# Design review: a nanobody against an archaeal MPN domain-containing protein

This site on an archaeal MPN domain-containing protein mixes exposed aromatic rings, a strand bearing charged side chains, and a largely hydrophobic loop. A binder has to cover the greasy surfaces while satisfying the polar groups it takes away from water. All structures and outcomes here are computed, and none has been checked by experiment.

Target sequence: MSWKIKKNVLDSILAFSKSFYPNEFSALLFCDLDTHVIKDIYFLPGTYSNDHSAYLRLDLAPMSLSLVGSIHSHPTGKGKPSLADLNFFSSKDINIITYFPFCLDCYECYNSKGEKISLEIVD

Starting nanobody: QVQLVESGGGLVQAEGSLRLSCLVSGDSFIFYELGWYRQAPGKQREFVARIGAAGSTDYADSVRGRFTISKDNSKKTLYLQMGSLQPEDTAVYYCRLSSVEEYWGQGTQVTVSS

Folding the sequences together gives this model.
């Protein structure tokens, strides 16, 4: 089963990755619980560690959103995950790596096992 | 340091409209979730609307369909367009930026007369 992502979200993570270059951009991915469409992100500043749960501020309203994944950018190389990336992916259902030069197709998606998965872009 | 400054409040008649603005100082405005809250006299501060980094929006049921949250990344400004205002919308409105820490503005008064 492929994951679905809103076009504006994909465009945003590519633009944010480009804006953050040459530094790594990192964020968490949130989906609509009913449709399983990724519709927003939560930025992780460089001071975040692997224990990021303490930094989530999702208390603004009753939410139909669920944390499902991660995105981070590769300033160098392509979308191939490092060993550290694979360890981080293991707790997330979908993981996106964007990579320089952050063109429209400059990303790869992985499941929790580090296997490539498809990502369907929806409006 | 992040600072938030609200403006655009005032007195308006029922069924009227207002547009609130929140100017956000500091770098990285585009990466953060932003929101509006309000507090009426003698009541707890309540959620009004939020806009995520990628533009997803959520609204309290009491304002859905009447209020619109938006932002302009180039101006580092968050907006709340309020329509069909009712006396029950009278409150101090606060903008909020959520990151590792949360930041609040000082608020702007909105008063809706019958």
């Amino acid at each position: 089963m492929s994951w679905k992502i809103k076009k504006n979200v994909l465009d945003s993570i590519l633009a944010f990755s480009k804006s953050f270059y040459p530094n790594e951009f990192s964020a968490l991915l949130f989906c609509d619980l009913d449709t399983h469409v990724i519709k927003d992100i939560y930025f992780l500043p460089g001071t975040y560690s692997n224990d990021h749960s303490a930094y989530l501020r999702l208390d603004l309203a009753p939410m139909s959103l669920s944390l499902v994944g991660s995105i981070h950018s590769h300033p160098t190389g392509k979308g191939k995950p490092s060993l550290a990336d694979l360890n981080f992916f293991s707790s997330k259902d979908i993981n996106i790596i964007t990579y320089f030069p952050f063109c429209l197709d400059c990303y790869e998606c992985y499941n929790s096992k580090g296997e490539k998965i498809s990502l369907e872009i929806v409006d | 340091q992040v600072q938030l400054v609200e403006s655009g409040g005032g007195l308006v008649q029922a069924e009227g409209s207002l547009r609130l603005s929140c100017l956000v100082s500091g770098d990285s405005f585009i990466f953060y979730e932003l929101g509006w809250y309000r507090q009426a006299p003698g009541k707890q501060r309540e959620f009004v609307a939020r806009i995520g980094a990628a533009g997803s929006t959520d609204y309290a049921d009491s304002v859905r369909g009447r209020f619109t949250i938006s932002k302009d990344n180039s101006k580092k400004t968050l907006y709340l367009q309020m329509g069909s205002l009712q006396p029950e919308d009278t409150a101090v409105y606060y903008c909020r930026l959520s990151s590792v820490e949360e930041y609040w503005g000082q608020g702007t008064q909105v008063t809706v007369s019958s």

Numbering is sequential along each chain and follows no antibody scheme. Each variant is compared with its parent, the best design up to that point.

## F to Y at position 31

In a word, the prediction for F to Y at position 31 is better. Both rings in this CDR1 position rest against target F16, F20, F25 and F43. Tyrosine preserves the aromatic fit, but the contacts do not explain why its hydroxyl helps. This variant becomes the parent.

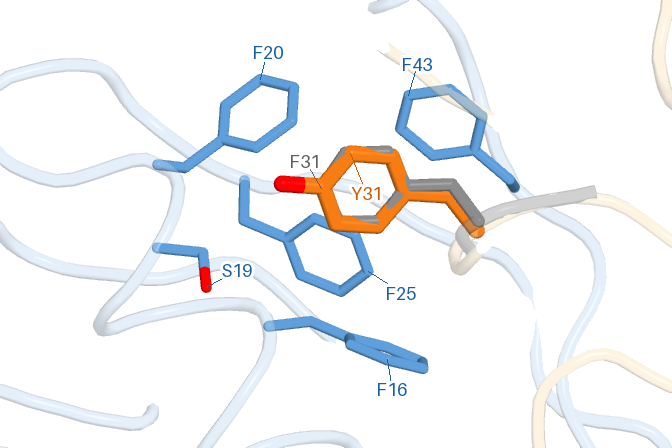
F to Y at position 31, with the old side chain gray, the new one orange, and target F16, F20, F25 and F43 blue. Dashes in these pictures mark polar contacts in a single prediction; a bond that most other predictions lack is treated as absent in the text.

## Y to V at position 31 and A to V at position 53

With valine at both 31 and 53, the nanobody is expected to bind less strongly. Binder V31 reaches target F16 and F43 but misses F20 and F25, and binder R96 loses its salt bridge to target D59. In CDR2, V53 keeps alanine's contacts. The missing ring is the likelier cause, though neither mutation is isolated.

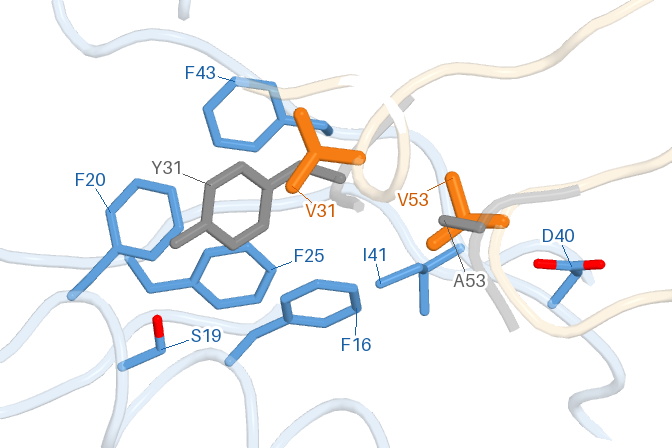
Y to V at position 31 and A to V at position 53, near target F16, F20, I41 and F43.

## G to A at position 52

With G to A at position 52, the modelled complex seems far more loosely bound. This CDR2 glycine only grazes target D40, yet the variant cannot be placed reliably. There may be no room for a methyl group, or the loop may need glycine's backbone freedom.

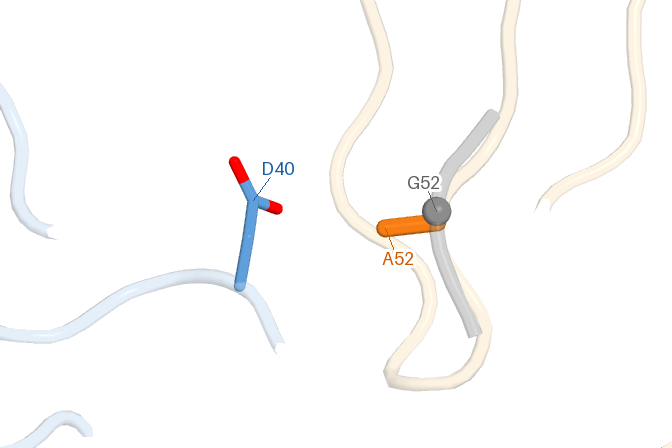
G to A at position 52, beside target D40.

## A to H at position 54 and S to H at position 56

Histidine at both 54 and 56 yields a much looser predicted binder. In the parent's CDR2, A54 touches target V9 and makes backbone hydrogen bonds to N8 and D40, while binder S56 bonds to D40 through both backbone and side chain. The variant has no dependable binding geometry, suggesting that one or both rings crowd this close approach.

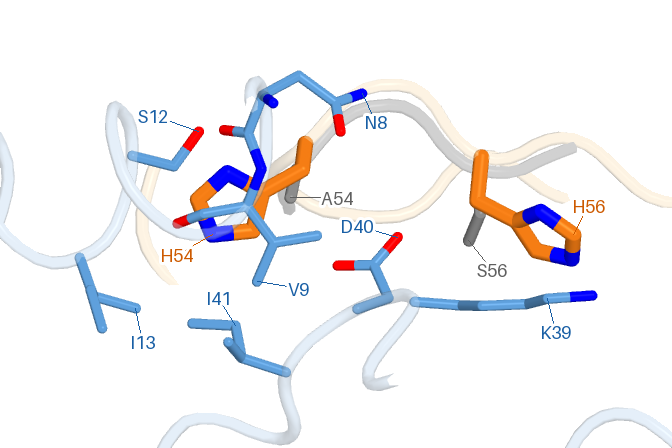
A to H at position 54 and S to H at position 56, laid onto the parent's pose near target N8, V9 and D40.

## S to I at position 56

Judged against the parent, S to I at position 56 gives a looser computed hold. Isoleucine keeps the backbone hydrogen bond to target D40 and adds contact with K39, but it cannot make serine's side-chain bond to D40. That polar interaction appears to be worth more than the extra packing.

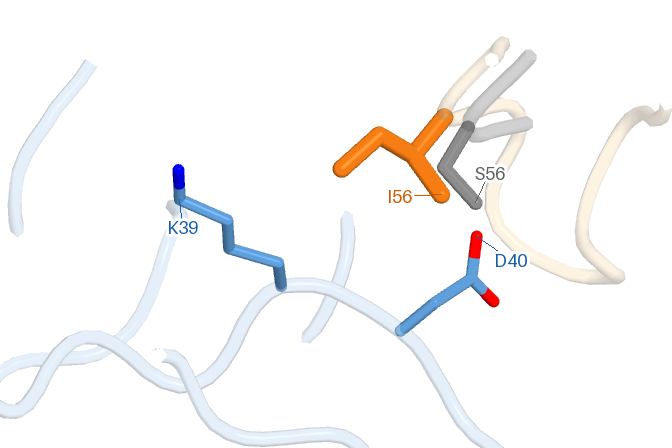
S to I at position 56, beside target K39 and D40.

## Y to M at position 31 and D to E at position 58

With methionine at 31 and glutamate at 58, the binder appears to bind less tightly in the model. Binder M31 retains target F16, F20 and F43 but loses F25, and the salt bridge from binder R96 to target D59 again disappears. In CDR2, the longer E58 settles against target P62. The two effects cannot be separated.

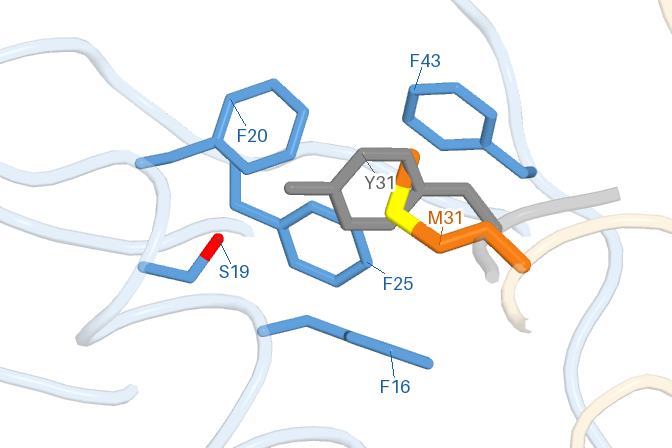
Y to M at position 31, among target F16, F20, F25 and F43.

## Y to Q at position 31

The one-word prediction for Y to Q at position 31 is worse. Glutamine keeps only target F16 and F43, and binder R96 parts from target D59. A flexible polar amide is probably a poor substitute for a ring among phenylalanines.

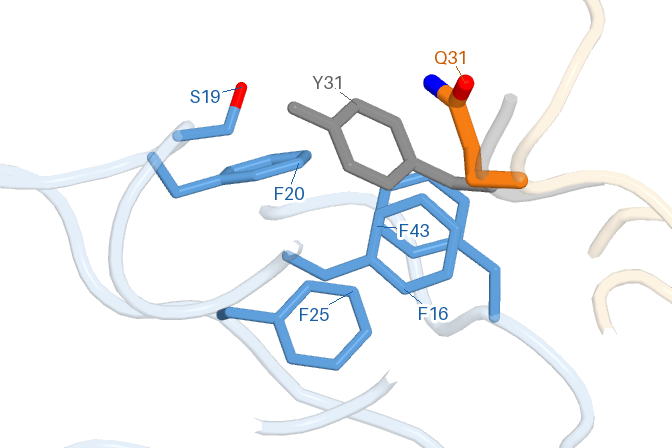
Y to Q at position 31, among target F16, F20, F25 and F43.

## Y to W at position 31

Mutated from Y to W at position 31, the nanobody is expected to bind far less strongly. Tryptophan touches target F16, F20 and F43 but misses F25, and binder E102 comes close to the similarly charged target D59. Aromaticity alone seems insufficient, and the larger ring may shift how the binder sits.

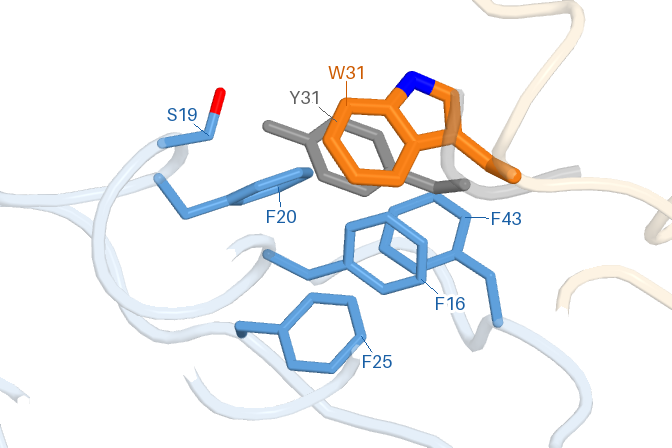
Y to W at position 31, among target F16, F20, F25 and F43.

## E to A at position 33

With E to A at position 33, the modelled complex seems more tightly bound. Either residue at this CDR1 position only brushes target L60, but binder F47 now packs against that leucine. Binder S99 loses its backbone hydrogen bond to target Y42, and binder V100 leaves target P45. Removing a charge beside a hydrophobic residue plausibly outweighs these losses. This variant becomes the parent, carrying Y31 and A33.

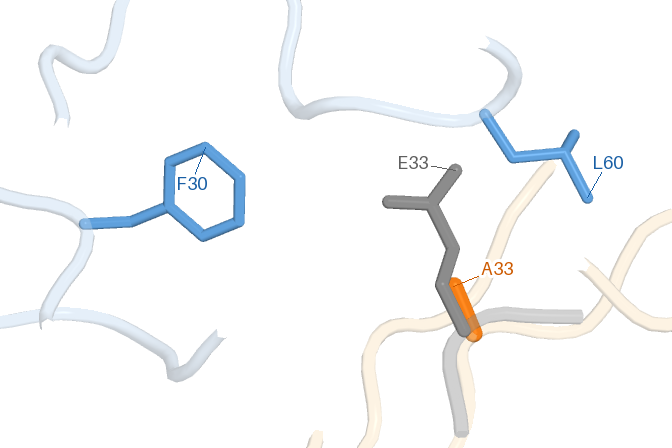
E to A at position 33, near target F30 and L60.

## Y to I at position 32

Y to I at position 32 yields a far looser predicted binder. The CDR1 tyrosine lies against target F43, which isoleucine scarcely reaches. Binder Y31 gains a hydrogen bond to target S19 but loses F25, and binder F47 leaves target L60 and M63. The ring at 32 may help seat the whole interface.

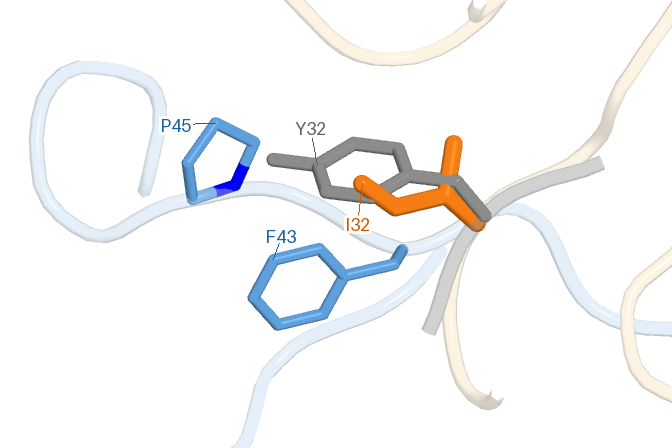
Y to I at position 32, near target F43 and P45.

## A to Y at position 54

Against the parent, A to Y at position 54 gives a much looser computed hold. Alanine fits against target V9 and D40, with a backbone hydrogen bond to the latter, whereas the tyrosine variant finds no reliable placement. Together with the histidine pair, this suggests that there is little room at 54.

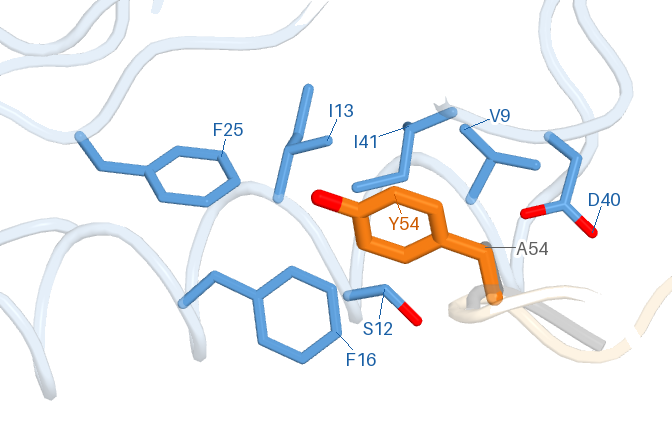
A to Y at position 54, laid onto the parent's pose near target V9, I13 and D40.

## G to A at position 52, with A33 present

With G to A at position 52 on the newer parent, the binder again appears far less tightly bound in the model. Glycine's slight contact with target D40 gives way to an uncertain binding geometry. The repeat supports a local constraint of space or backbone shape.

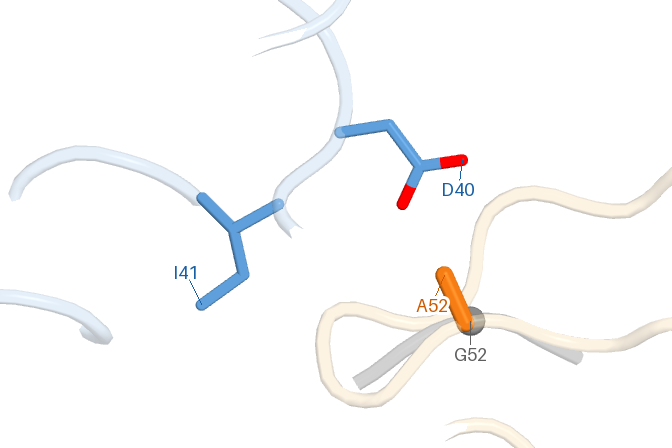
G to A at position 52, beside target D40 and I41.

## R to M at position 50

Put briefly, the prediction for R to M at position 50 is far worse. This CDR2 arginine lies along target L60, A61 and P62 and hydrogen bonds to the L60 backbone. Methionine offers a long side chain without hydrogen bond donors, which may be why the variant cannot be positioned with confidence.

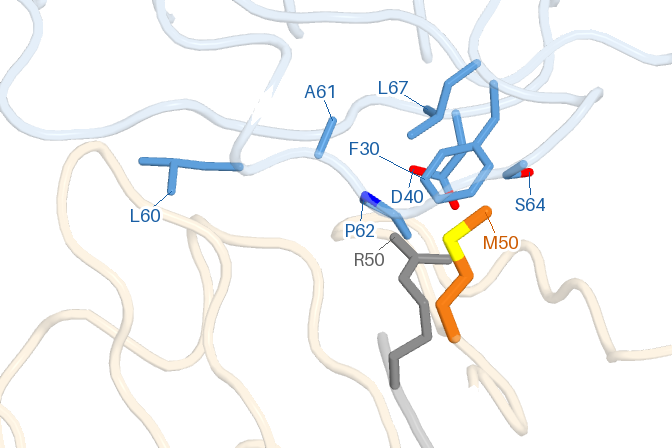
R to M at position 50, near target L60, A61 and P62.

## L to S at position 34 and S to F at position 99

Given serine at 34 and phenylalanine at 99, the nanobody is expected to bind more strongly. In CDR3, S99 only grazes target R57, whereas F99 rests on target P45, a natural partner for an aromatic face. Position 34 in CDR1 remains marginal to target L60. The gain comes despite binder Y31 losing target F25 and binder E102 losing a salt bridge to target R57, so F25 contact is apparently dispensable. Both mutations pass into the parent.

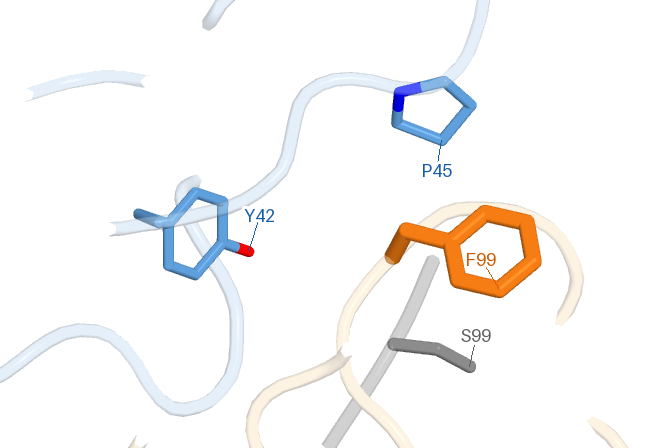
S to F at position 99, near target Y42 and P45.

## F to A at position 99

With F to A at position 99, the modelled complex seems more loosely bound. Packing against target P45 gives way to backbone hydrogen bonds from binder A99 and V100 to target R57, whose positive charge now lies near binder R96. Binder A33, Y37 and R50 each lose a contact with the target loop spanning D59 to A61. Since S34 stays, this supports a contribution from the ring itself.

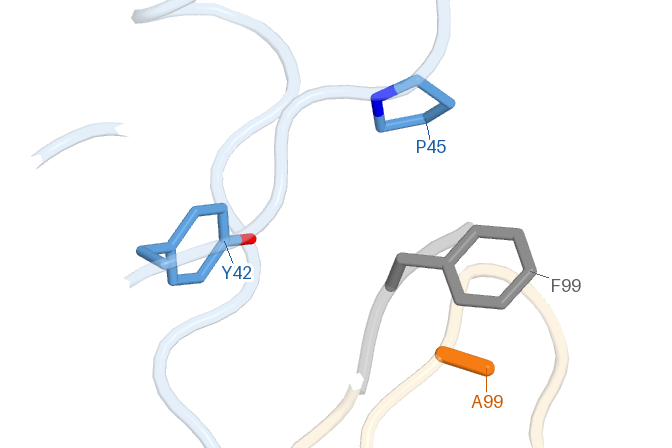
F to A at position 99, near target Y42 and P45.

## R to G at position 50 and D to Q at position 58

Glycine at 50 with glutamine at 58 yields a much looser predicted binder. Glycine gives up arginine's packing along target L60 to M63 and its hydrogen bonds to that backbone. Binder Q58 bonds to the backbone of target L60, A61 and M63 but lacks aspartate's bond to S64, and binder F47 leaves M63. Replacing arginine's hydrogen bonds from another position appears not to be enough.

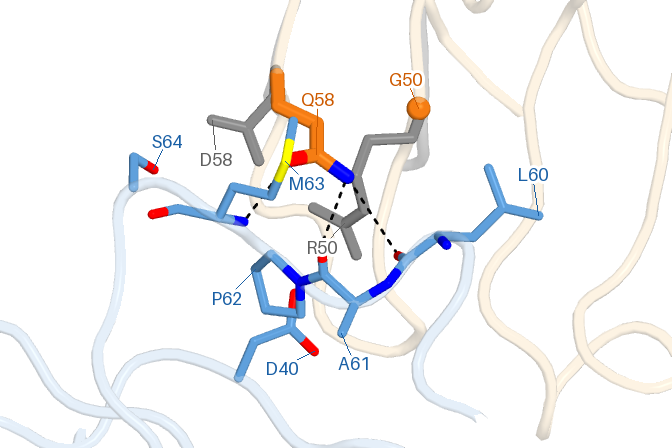
R to G at position 50 and D to Q at position 58, along target L60 to S64.

## S to R at position 34

Judged against the parent, S to R at position 34 gives a far looser computed hold. Serine skims target L60, while arginine makes no lasting target contact. Binder F47 loses target M63, and binder R50 loses target A61, so the bulky charged side chain probably acts indirectly by disturbing the binding face.

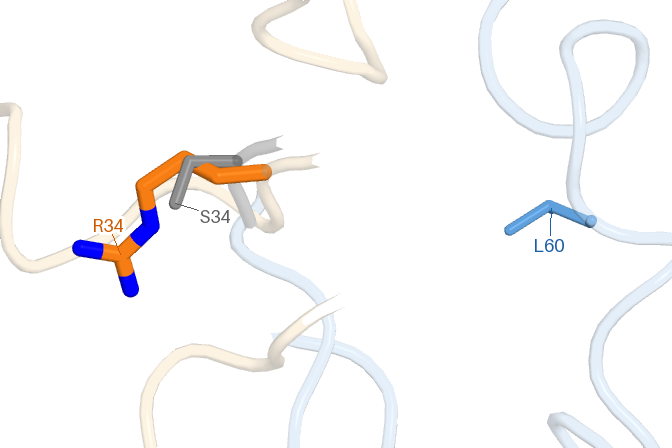
S to R at position 34, near target L60.

## What the predictions favor

The best design combines F to Y at position 31, E to A at 33, L to S at 34 and S to F at 99. It is predicted to bind far better than the start, with a confidently modelled interface.

Final nanobody: QVQLVESGGGLVQAEGSLRLSCLVSGDSFIYYASGWYRQAPGKQREFVARIGAAGSTDYADSVRGRFTISKDNSKKTLYLQMGSLQPEDTAVYYCRLSFVEEYWGQGTQVTVSS

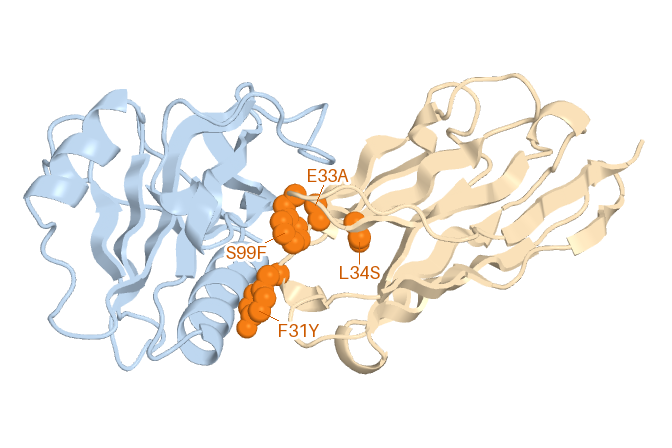
The final complex, with the target pale blue, the binder pale orange, and side chains that differ from the start as orange spheres.

The predictions favor aromatic rings on the target's hydrophobic patches: binder Y31 against target F16, F20 and F43, binder Y32 against F43, and binder F99 against P45. At 31, tyrosine does best, ahead of phenylalanine, the larger tryptophan and the nonaromatic replacements.

Around target D40, they favor a compact CDR2, with glycine at 52, alanine at 54 and a serine hydroxyl at 56. Along the target loop from D59 to S64, they favor arginine at binder position 50, which both packs and donates hydrogen bonds, supported by binder Y37, F47 and D58. Alanine suits position 33, and serine is accommodated at 34, though its own benefit is unproven. The choices to avoid are added bulk at 52, 54 or 56, loss of the ring at 32 or the arginine at 50, glutamate at 33 and arginine at 34.